Mutating a minibinder against a bacterial HTH asnC-type domain-containing protein

Target, an HTH asnC-type domain-containing protein: MKRTLDFIDHQIIGLLQKNARMSLKDIASGVYLSSPAASARLEKLKREGYITGFHASINHEMMGYNIKAFITLSVDSGLKDEFLDHMRRCGNVIECNCITGDYAMLLEVVYPNTEELERFVAKLQKYGKTKTQIVFSTAVEHREPTPDVRIERAG

Starting minibinder: MPGLSPKEQRQLKLLAMHLTILALRVSEEQGAILREVVRAVRSDPATLRRVFAALANPDEDGRATFEFAGWRISIRLPEEVARTFKEAAQ

Structure prediction before any mutation:
Amino acid sequence: MKRTLDFIDHQIIGLLQKNARMSLKDIASGVYLSSPAASARLEKLKREGYITGFHASINHEMMGYNIKAFITLSVDSGLKDEFLDHMRRCGNVIECNCITGDYAMLLEVVYPNTEELERFVAKLQKYGKTKTQIVFSTAVEHREPTPDVRIERAG
Amino acid sequence: MPGLSPKEQRQLKLLAMHLTILALRVSEEQGAILREVVRAVRSDPATLRRVFAALANPDEDGRATFEFAGWRISIRLPEEVARTFKEAAQ
């Protein structure tokens, strides 16, 4: 059952993208609804999957994960399901994508150091050919898409 | 604001809500500019009418463009809301 989001639904999502801990009272006030009406919309957004969860954003480096890397992997024929099951169990794999091109999979991983990363990459060799790129810095952190607005000096 | 019909008052409310929430989702500098637009449309009828006219005449991509305090501002309202402004301008 898929429903079209209306204007108020979009505004509620916008408020929560800025502050996921915003109280129901403040959400309702921001979109000019009663608290019960705002609650009903929020529950709909969660139930229908538009809001997938509420989670703290964590500084991985301060938690001891000093290395972030992207690993591309060409998974050998017949091993994809086993590979995906393995990746779902790996706590250091924070994202796994199926991509186009010569490599079928793109992993984002975090590890305390390069030695632990190397051991993980070695374990991946049974699935296929890998290439590893260690991140020097993250210029733009993970975020949701920004709104479609342009503000420029006139002239 | 004096002189606005009930329909225009509702349109101002929707516009102000959208811009206020949009200001939270952009950079601090851009957000400050959008908050000033909200203040101006609530207090200055000439500014409000200029912005309403722009919202009634979007480009082919659905973007409405207006100038404010030396800034050129282009926004795309959700279709439901944008249609309301287009109909009101007629």
């Amino acid at each position: 059952m898929k429903r079209t989001l209306d204007f108020i639904d979009h505004q509620i999502i916008g408020l929560l993208q800025k502050n996921a801990r915003m109280s129901l009272k403040d959400i309702a006030s921001g979109v000019y609804l009663s608290s019960p009406a705002a609650s009903a919309r929020l529950e709909k957004l969660k139930r229908e999957g538009y809001i997938t969860g509420f989670h703290a954003s964590i500084n991985h480096e301060m938690m001891g994960y000093n290395i972030k890397a992207f690993i591309t992997l060409s998974v050998d024929s017949g091993l994809k399901d086993e590979f995906l099951d393995h990746m779902r169990r790996c706590g250091n794999v924070i994202e796994c994508n199926c991509i186009t091109g010569d490599y079928a999979m793109l992993l984002e991983v975090v590890y305390p150091n390069t030695e632990e990363l190397e051991r993980f990459v070695a374990k991946l060799q049974k699935y296929g050919k890998t290439k590893t790129q260690i991140v020097f810095s993250t210029a733009v952190e993970h975020r949701e898409p920004t709104p479609d607005v342009r503000i420029e000096r006139a002239g | 604001m004096p002189g606005l019909s009930p329909k225009e008052q509702r349109q101002l409310k929707l516009l102000a809500m959208h811009l206020t929430i949009l200001a939270l989702r952009v950079s601090e500098e851009q957000g400050a500019i959008l908050r000033e637009v909200v203040r101006a449309v609530r207090s200055d009828p000439a500014t409000l009418r200029r912005v309403f006219a722009a919202l009634a005449n979007p480009d082919e991509d659905g973007r409405a463009t207006f100038e404010f305090a030396g800034w050129r501002i282009s926004i795309r309202l959700p279709e439901e809301v944008a249609r309301t402004f287009k109909e009101a301008a007629q």

All structures and binding outcomes here are computed predictions, and none has been measured in an assay.

Step 1. With I21→F/L22→R/L24→N/L34→I, the binder is predicted to hold the target far less firmly. In the parent sequence, helix 1 sets I21 against target Q11 and L15, L22 against P147 and V149, and L24 against K18, while L34 in helix 2 meets I151. The variant has no reliable modelled placement. Burying arginine beside proline and valine could be costly, but no single mutation can be blamed. The parent sequence stays.

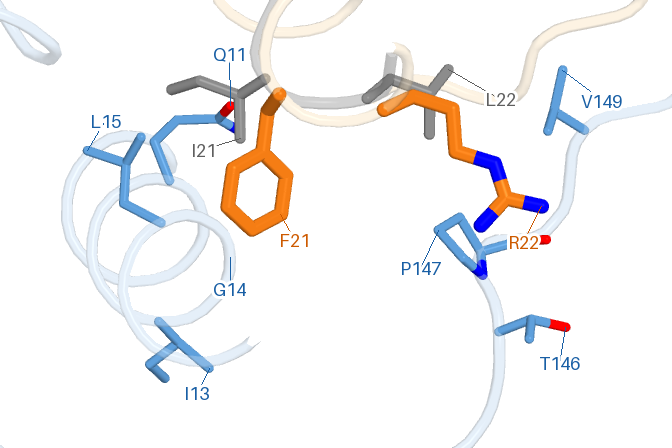
I21→F/L22→R overlaid on the earlier pose near target Q11, L15, P147 and V149, with old side chains gray, new ones orange and target residues blue. Dashes in these pictures mark polar contacts in a single prediction; a bond that most other predictions lack is treated as absent in the text.

Step 2. The model suggests that L22→R/L24→D/W71→S/E80→A leaves affinity far lower than before, and it cannot dock the variant convincingly. Binder W71, in strand 2, normally covers target I151, E152 and R153, a surface serine is too small to span. E80, in helix 4, only grazes target D6 and F7. As in step 1, L22 and L24 lose their hydrophobic side chains, which makes them suspects without isolating either. All four mutations are dropped.

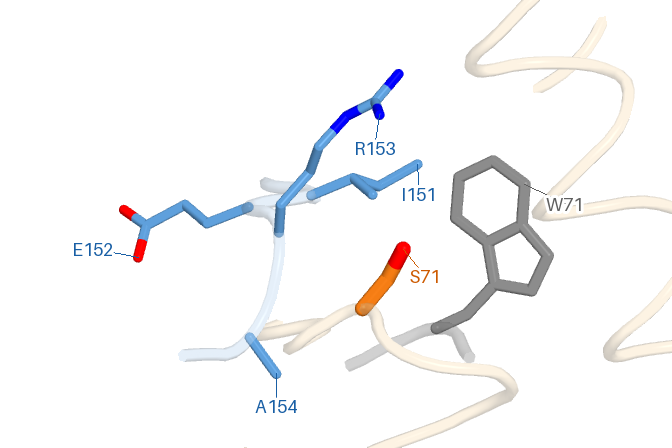
W71→S beside target I151, E152, R153 and A154.

Step 3. Probably, H18→Y leaves the binder binding much more tightly. The histidine in helix 1 touches target F7 and hydrogen-bonds to Q11. Tyrosine gives up that bond and keeps the F7 contact, while binder R63 settles against target R150. My reading is that a larger aromatic ring beside F7 is worth more than the polar interaction. Y18 joins the parent sequence.

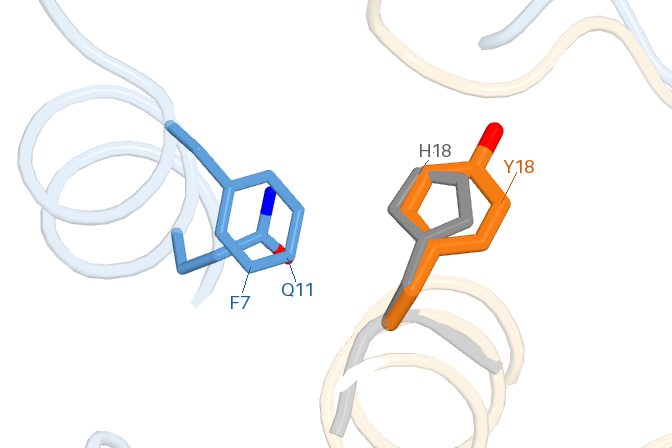
H18→Y with target F7 and Q11.

Step 4. According to the structural model, R63→N decreases binding. This binder loop arginine forms a salt bridge with target D148 and lies against R150, despite their like charges. The shorter, neutral asparagine keeps no lasting contact, suggesting that arginine's interactions outweigh any repulsion. R63 is retained.

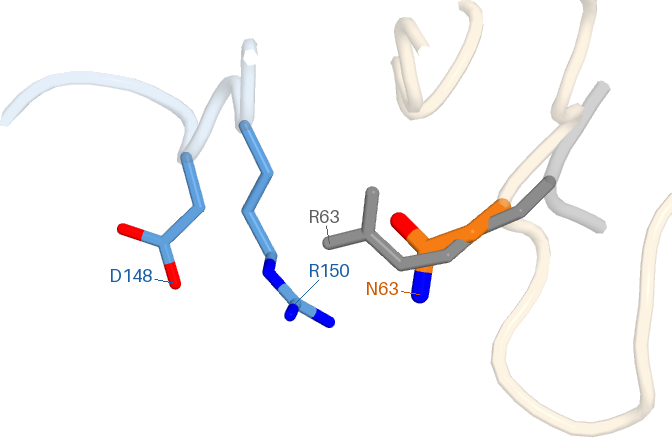
R63→N near target D148 and R150.

Step 5. I21→V likely leaves complex formation about unaffected. Both side chains nestle against target Q11, G14 and L15. Valine is branched and hydrophobic like isoleucine but one carbon smaller, and that carbon appears dispensable. With no clear gain, the parent sequence keeps I21.

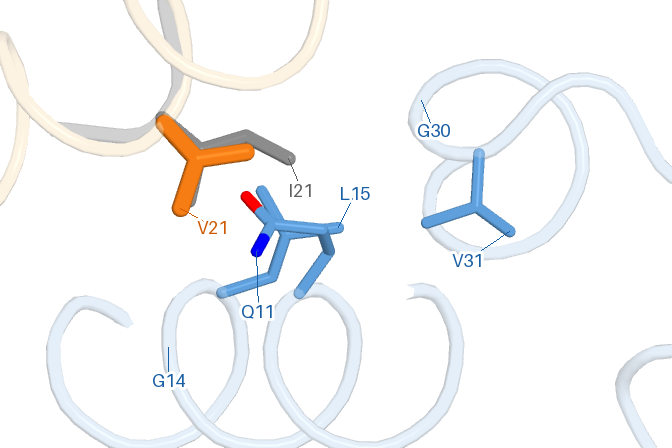
I21→V facing target Q11, G14 and L15.

Step 6. With E67→V, the binder is expected to hold the target about as firmly. This strand 1 position only brushes target A154 with either residue, so trading a charge for a hydrophobic group probably has little to act on. The mutation is not kept.

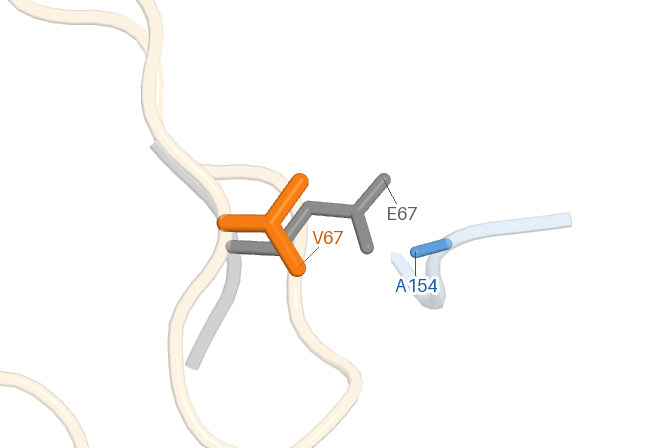
E67→V near target A154.

Step 7. The model suggests that E80→R leaves affinity higher than before. The glutamate in helix 4 rests against target F7 and hydrogen-bonds to its backbone. Arginine instead bonds to T4 and the L5 backbone, plausibly helped by its reach and hydrogen-bond donors. Elsewhere, binder V26 meets target V149, Q30 bonds to the V149 backbone, and R76 swaps a salt bridge with D148 for a backbone-to-backbone bond, while P78 leaves F7. The benefit may therefore come partly from a wider adjustment. R80 is carried forward.

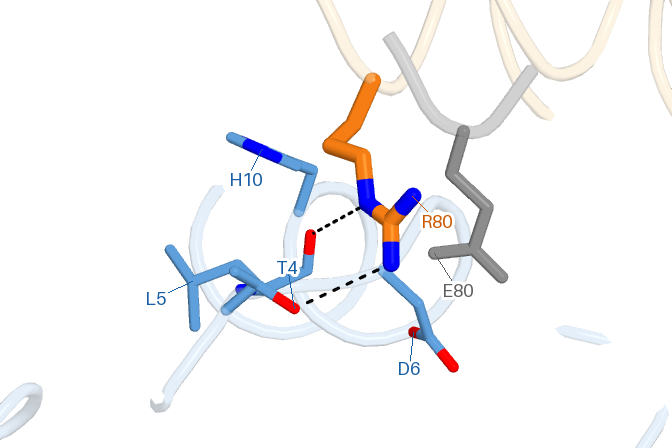
E80→R near target T4, L5, D6 and H10, with the old binder overlaid on the new pose.

Step 8. Probably, W71→Y leaves the binder binding far less tightly. Tryptophan spreads across target I151, E152 and R153, whereas the tyrosine variant has no trustworthy predicted pose. A smaller ring may cover this stretch less well in this background, but there are no new contacts to check that against. The parent sequence is unchanged.

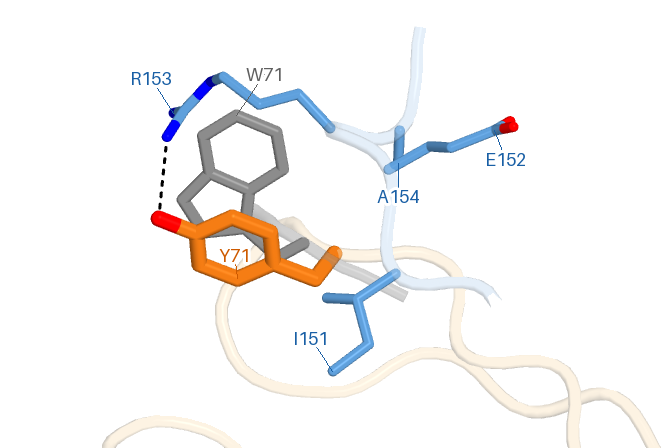
W71→Y alongside target I151, E152, R153 and A154.

Step 9. According to the structural model, G62→R/W71→Y/L77→P/R80→E increases binding. Binder Y71 lies against target I151 and R153, without tryptophan's side-chain contact with E152. The restored E80 touches L5 in place of arginine's hydrogen bonds, and binder R72 stops leaning on A154. Loop positions 62 and 77 have no persistent target contact before or after.

These contacts don't explain the gain. Replacing a flexible glycine and adding a proline might stiffen the loops, though neither is tested alone. The lesson is about context: this set includes the mutation that hurts in step 8 and reverses the one that helps in step 7. All four enter the parent sequence.

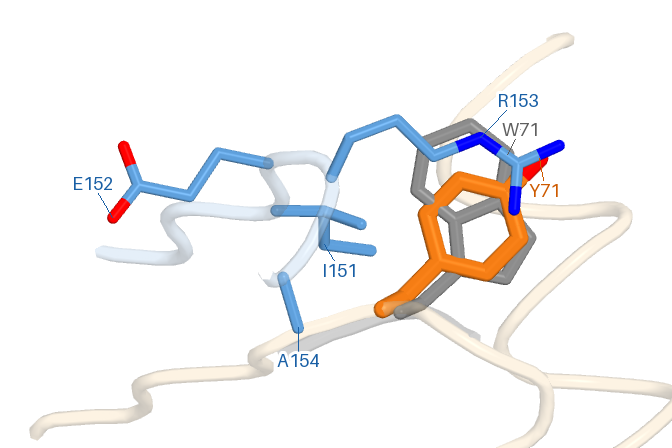
W71→Y shown with target I151, E152, R153 and A154.

Step 10. L34→R likely disfavors complex formation. Leucine in helix 2 contacts target I151, and arginine reaches V149 as well. However, binder Q30 loses its bond to the V149 backbone and R63 no longer rests on R150. A charged group probably suits this hydrophobic patch poorly and unsettles its neighbors, even though it touches more of it. L34 stays.

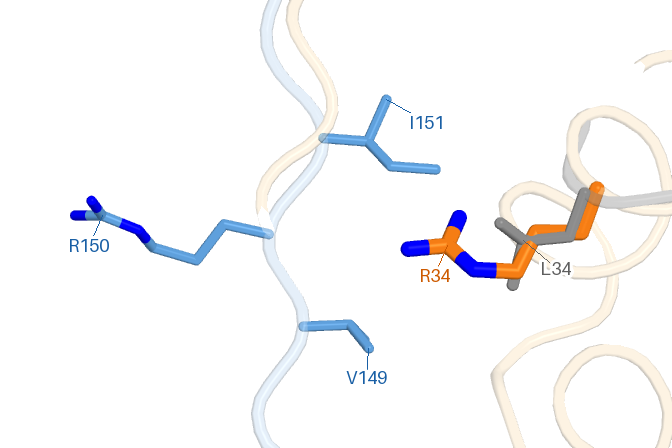
L34→R next to target V149, R150 and I151.

Step 11. With E80→L, the binder is predicted to hold the target about as firmly. Leucine keeps glutamate's contact with target L5 and adds D6. Binder R25 gains a hydrogen bond to the P145 backbone and R42 gains one to Y32, while L34 loses touch with I151 and F85 with F7. These shifts may roughly cancel, and E80 remains.

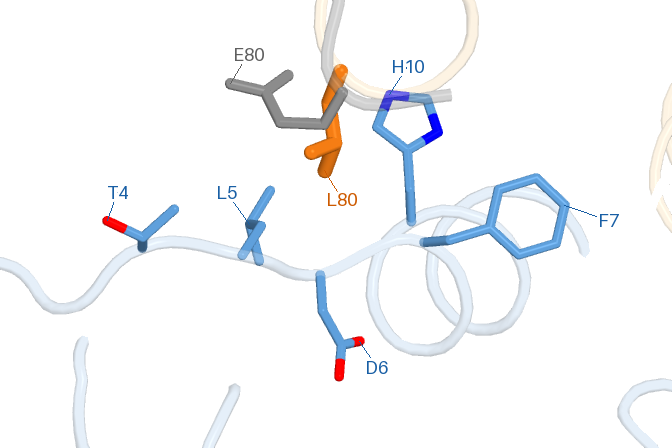
E80→L near target T4, L5, D6, F7 and H10.

Step 12. The model suggests that I33→Y/G70→E/Y71→Q/R72→Y leaves affinity far lower than before, with no dependable binding geometry. In the parent sequence, I33 in helix 2 and Y71 both contact target I151, while G70 and R72 pair backbone to backbone with A154 and E152. Crowding I151, losing the ring at 71 or restricting the glycine's backbone could each disturb this pairing, and their effects cannot be separated. None is kept.

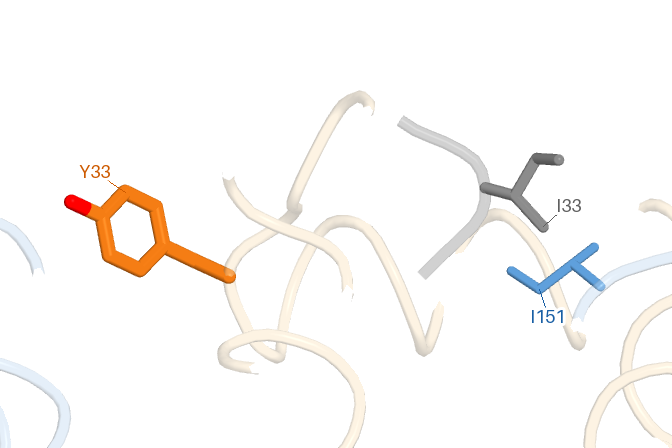
I33→Y beside target I151, with the variant overlaid on the earlier pose.

Step 13. Probably, L14→H leaves the binder binding about as tightly. Both residues touch target F7 from helix 1, so histidine's ring seems an adequate substitute for leucine here. The parent sequence keeps L14.

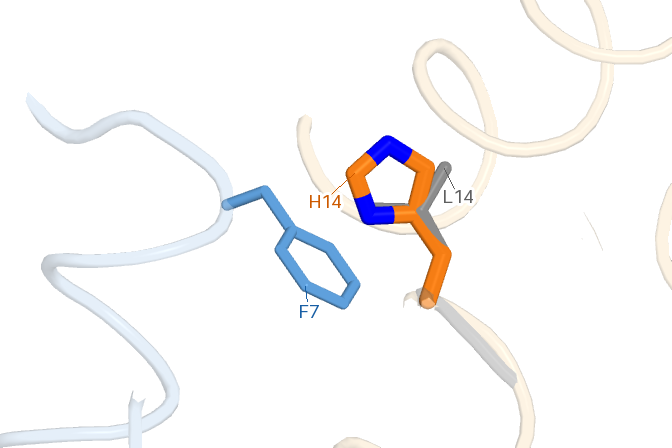
L14→H next to target F7.

Step 14. According to the structural model, K13→M/M17→F/R25→H/I73→F decreases binding. In helix 1, M13 loses lysine's contact with target Y32. The flexible M17 reaches F7, I8, Q11, V31 and Y32, whereas the rigid phenylalanine keeps only V31 and Y32. H25 still touches G14 and P147 but trades arginine's hydrogen bond to Q17 for one to the G14 backbone. In strand 2, F73 stays on I151.

Binder L24 gains a backbone bond to target K18, but V26 leaves P147 and V149, and Q30 loses its V149 bond. Poorer fit in both regions could explain the result, though no mutation is isolated. The set is discarded.

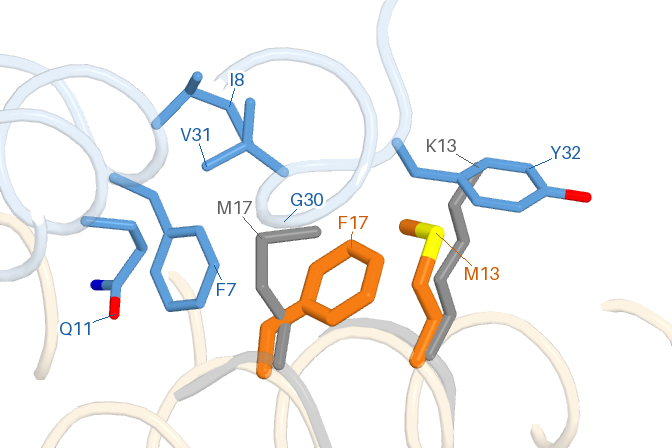
M17→F/K13→M near target F7, I8, Q11, V31 and Y32.

Step 15. I21→T/L24→A/S74→E/E80→S likely disfavors complex formation. Binder T21 keeps target Q11 but loses G14 and L15, while A24 still touches K18. E74 preserves strand 2's backbone bond to R150 and adds a salt bridge with it, as binder R63 loses its packing there. S80 hydrogen-bonds to H10 and the L5 backbone. Since the similarly sized valine is tolerated at 21, threonine's polarity is a reasonable but unproven suspect. The new polar contacts do not rescue the set, and the parent sequence stands.

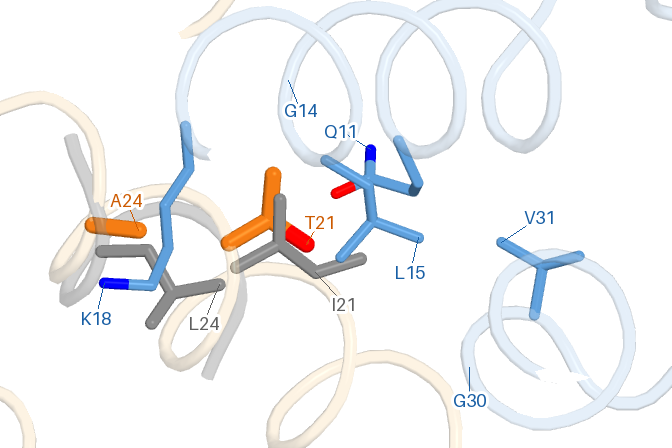
I21→T/L24→A facing target Q11, G14, L15 and K18.

The best design overall is the one from step 9, which differs from the start by H18→Y/G62→R/W71→Y/L77→P. It is predicted to bind far better than the start, with a confidently modelled interface.

Final sequence: MPGLSPKEQRQLKLLAMYLTILALRVSEEQGAILREVVRAVRSDPATLRRVFAALANPDEDRRATFEFAGYRISIRPPEEVARTFKEAAQ

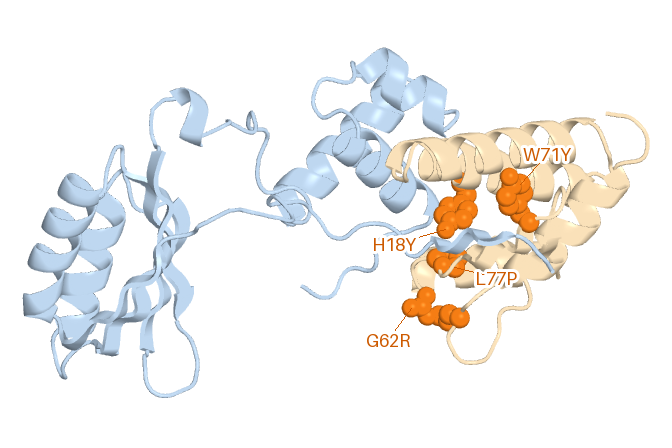
The final complex, with the target pale blue, the binder pale orange and side chains that differ from the start as orange spheres.

So what does this target want? The predictions favor a binder that grips two regions. Around target F7, Q11, L15, V31 and Y32, they favor a largely hydrophobic helix face: tyrosine at binder 18, flexible methionine at 17, and isoleucine or valine at 21, with L24 and R25 reaching K18 and Q17. Along target P147 to A154, they favor backbone pairing through binder 70, 72, 74 and 76, hydrophobic cover for V149 and I151 from L22, V26, I33, L34, I73 and I75, and arginine at 63 for D148. Many of these preferences rest on contacts or grouped mutations alone. Position 71 is aromatic in every well-modelled design, with tyrosine working only alongside other changes.

Binder positions 14 and 67 tolerate the substitutions tried, and 80 accepts quite different side chains, depending on background. The predictions argue against arginine at 34 and asparagine at 63 and, less directly, against polar replacements at 21, 22 and 24 or a non-aromatic residue at 71.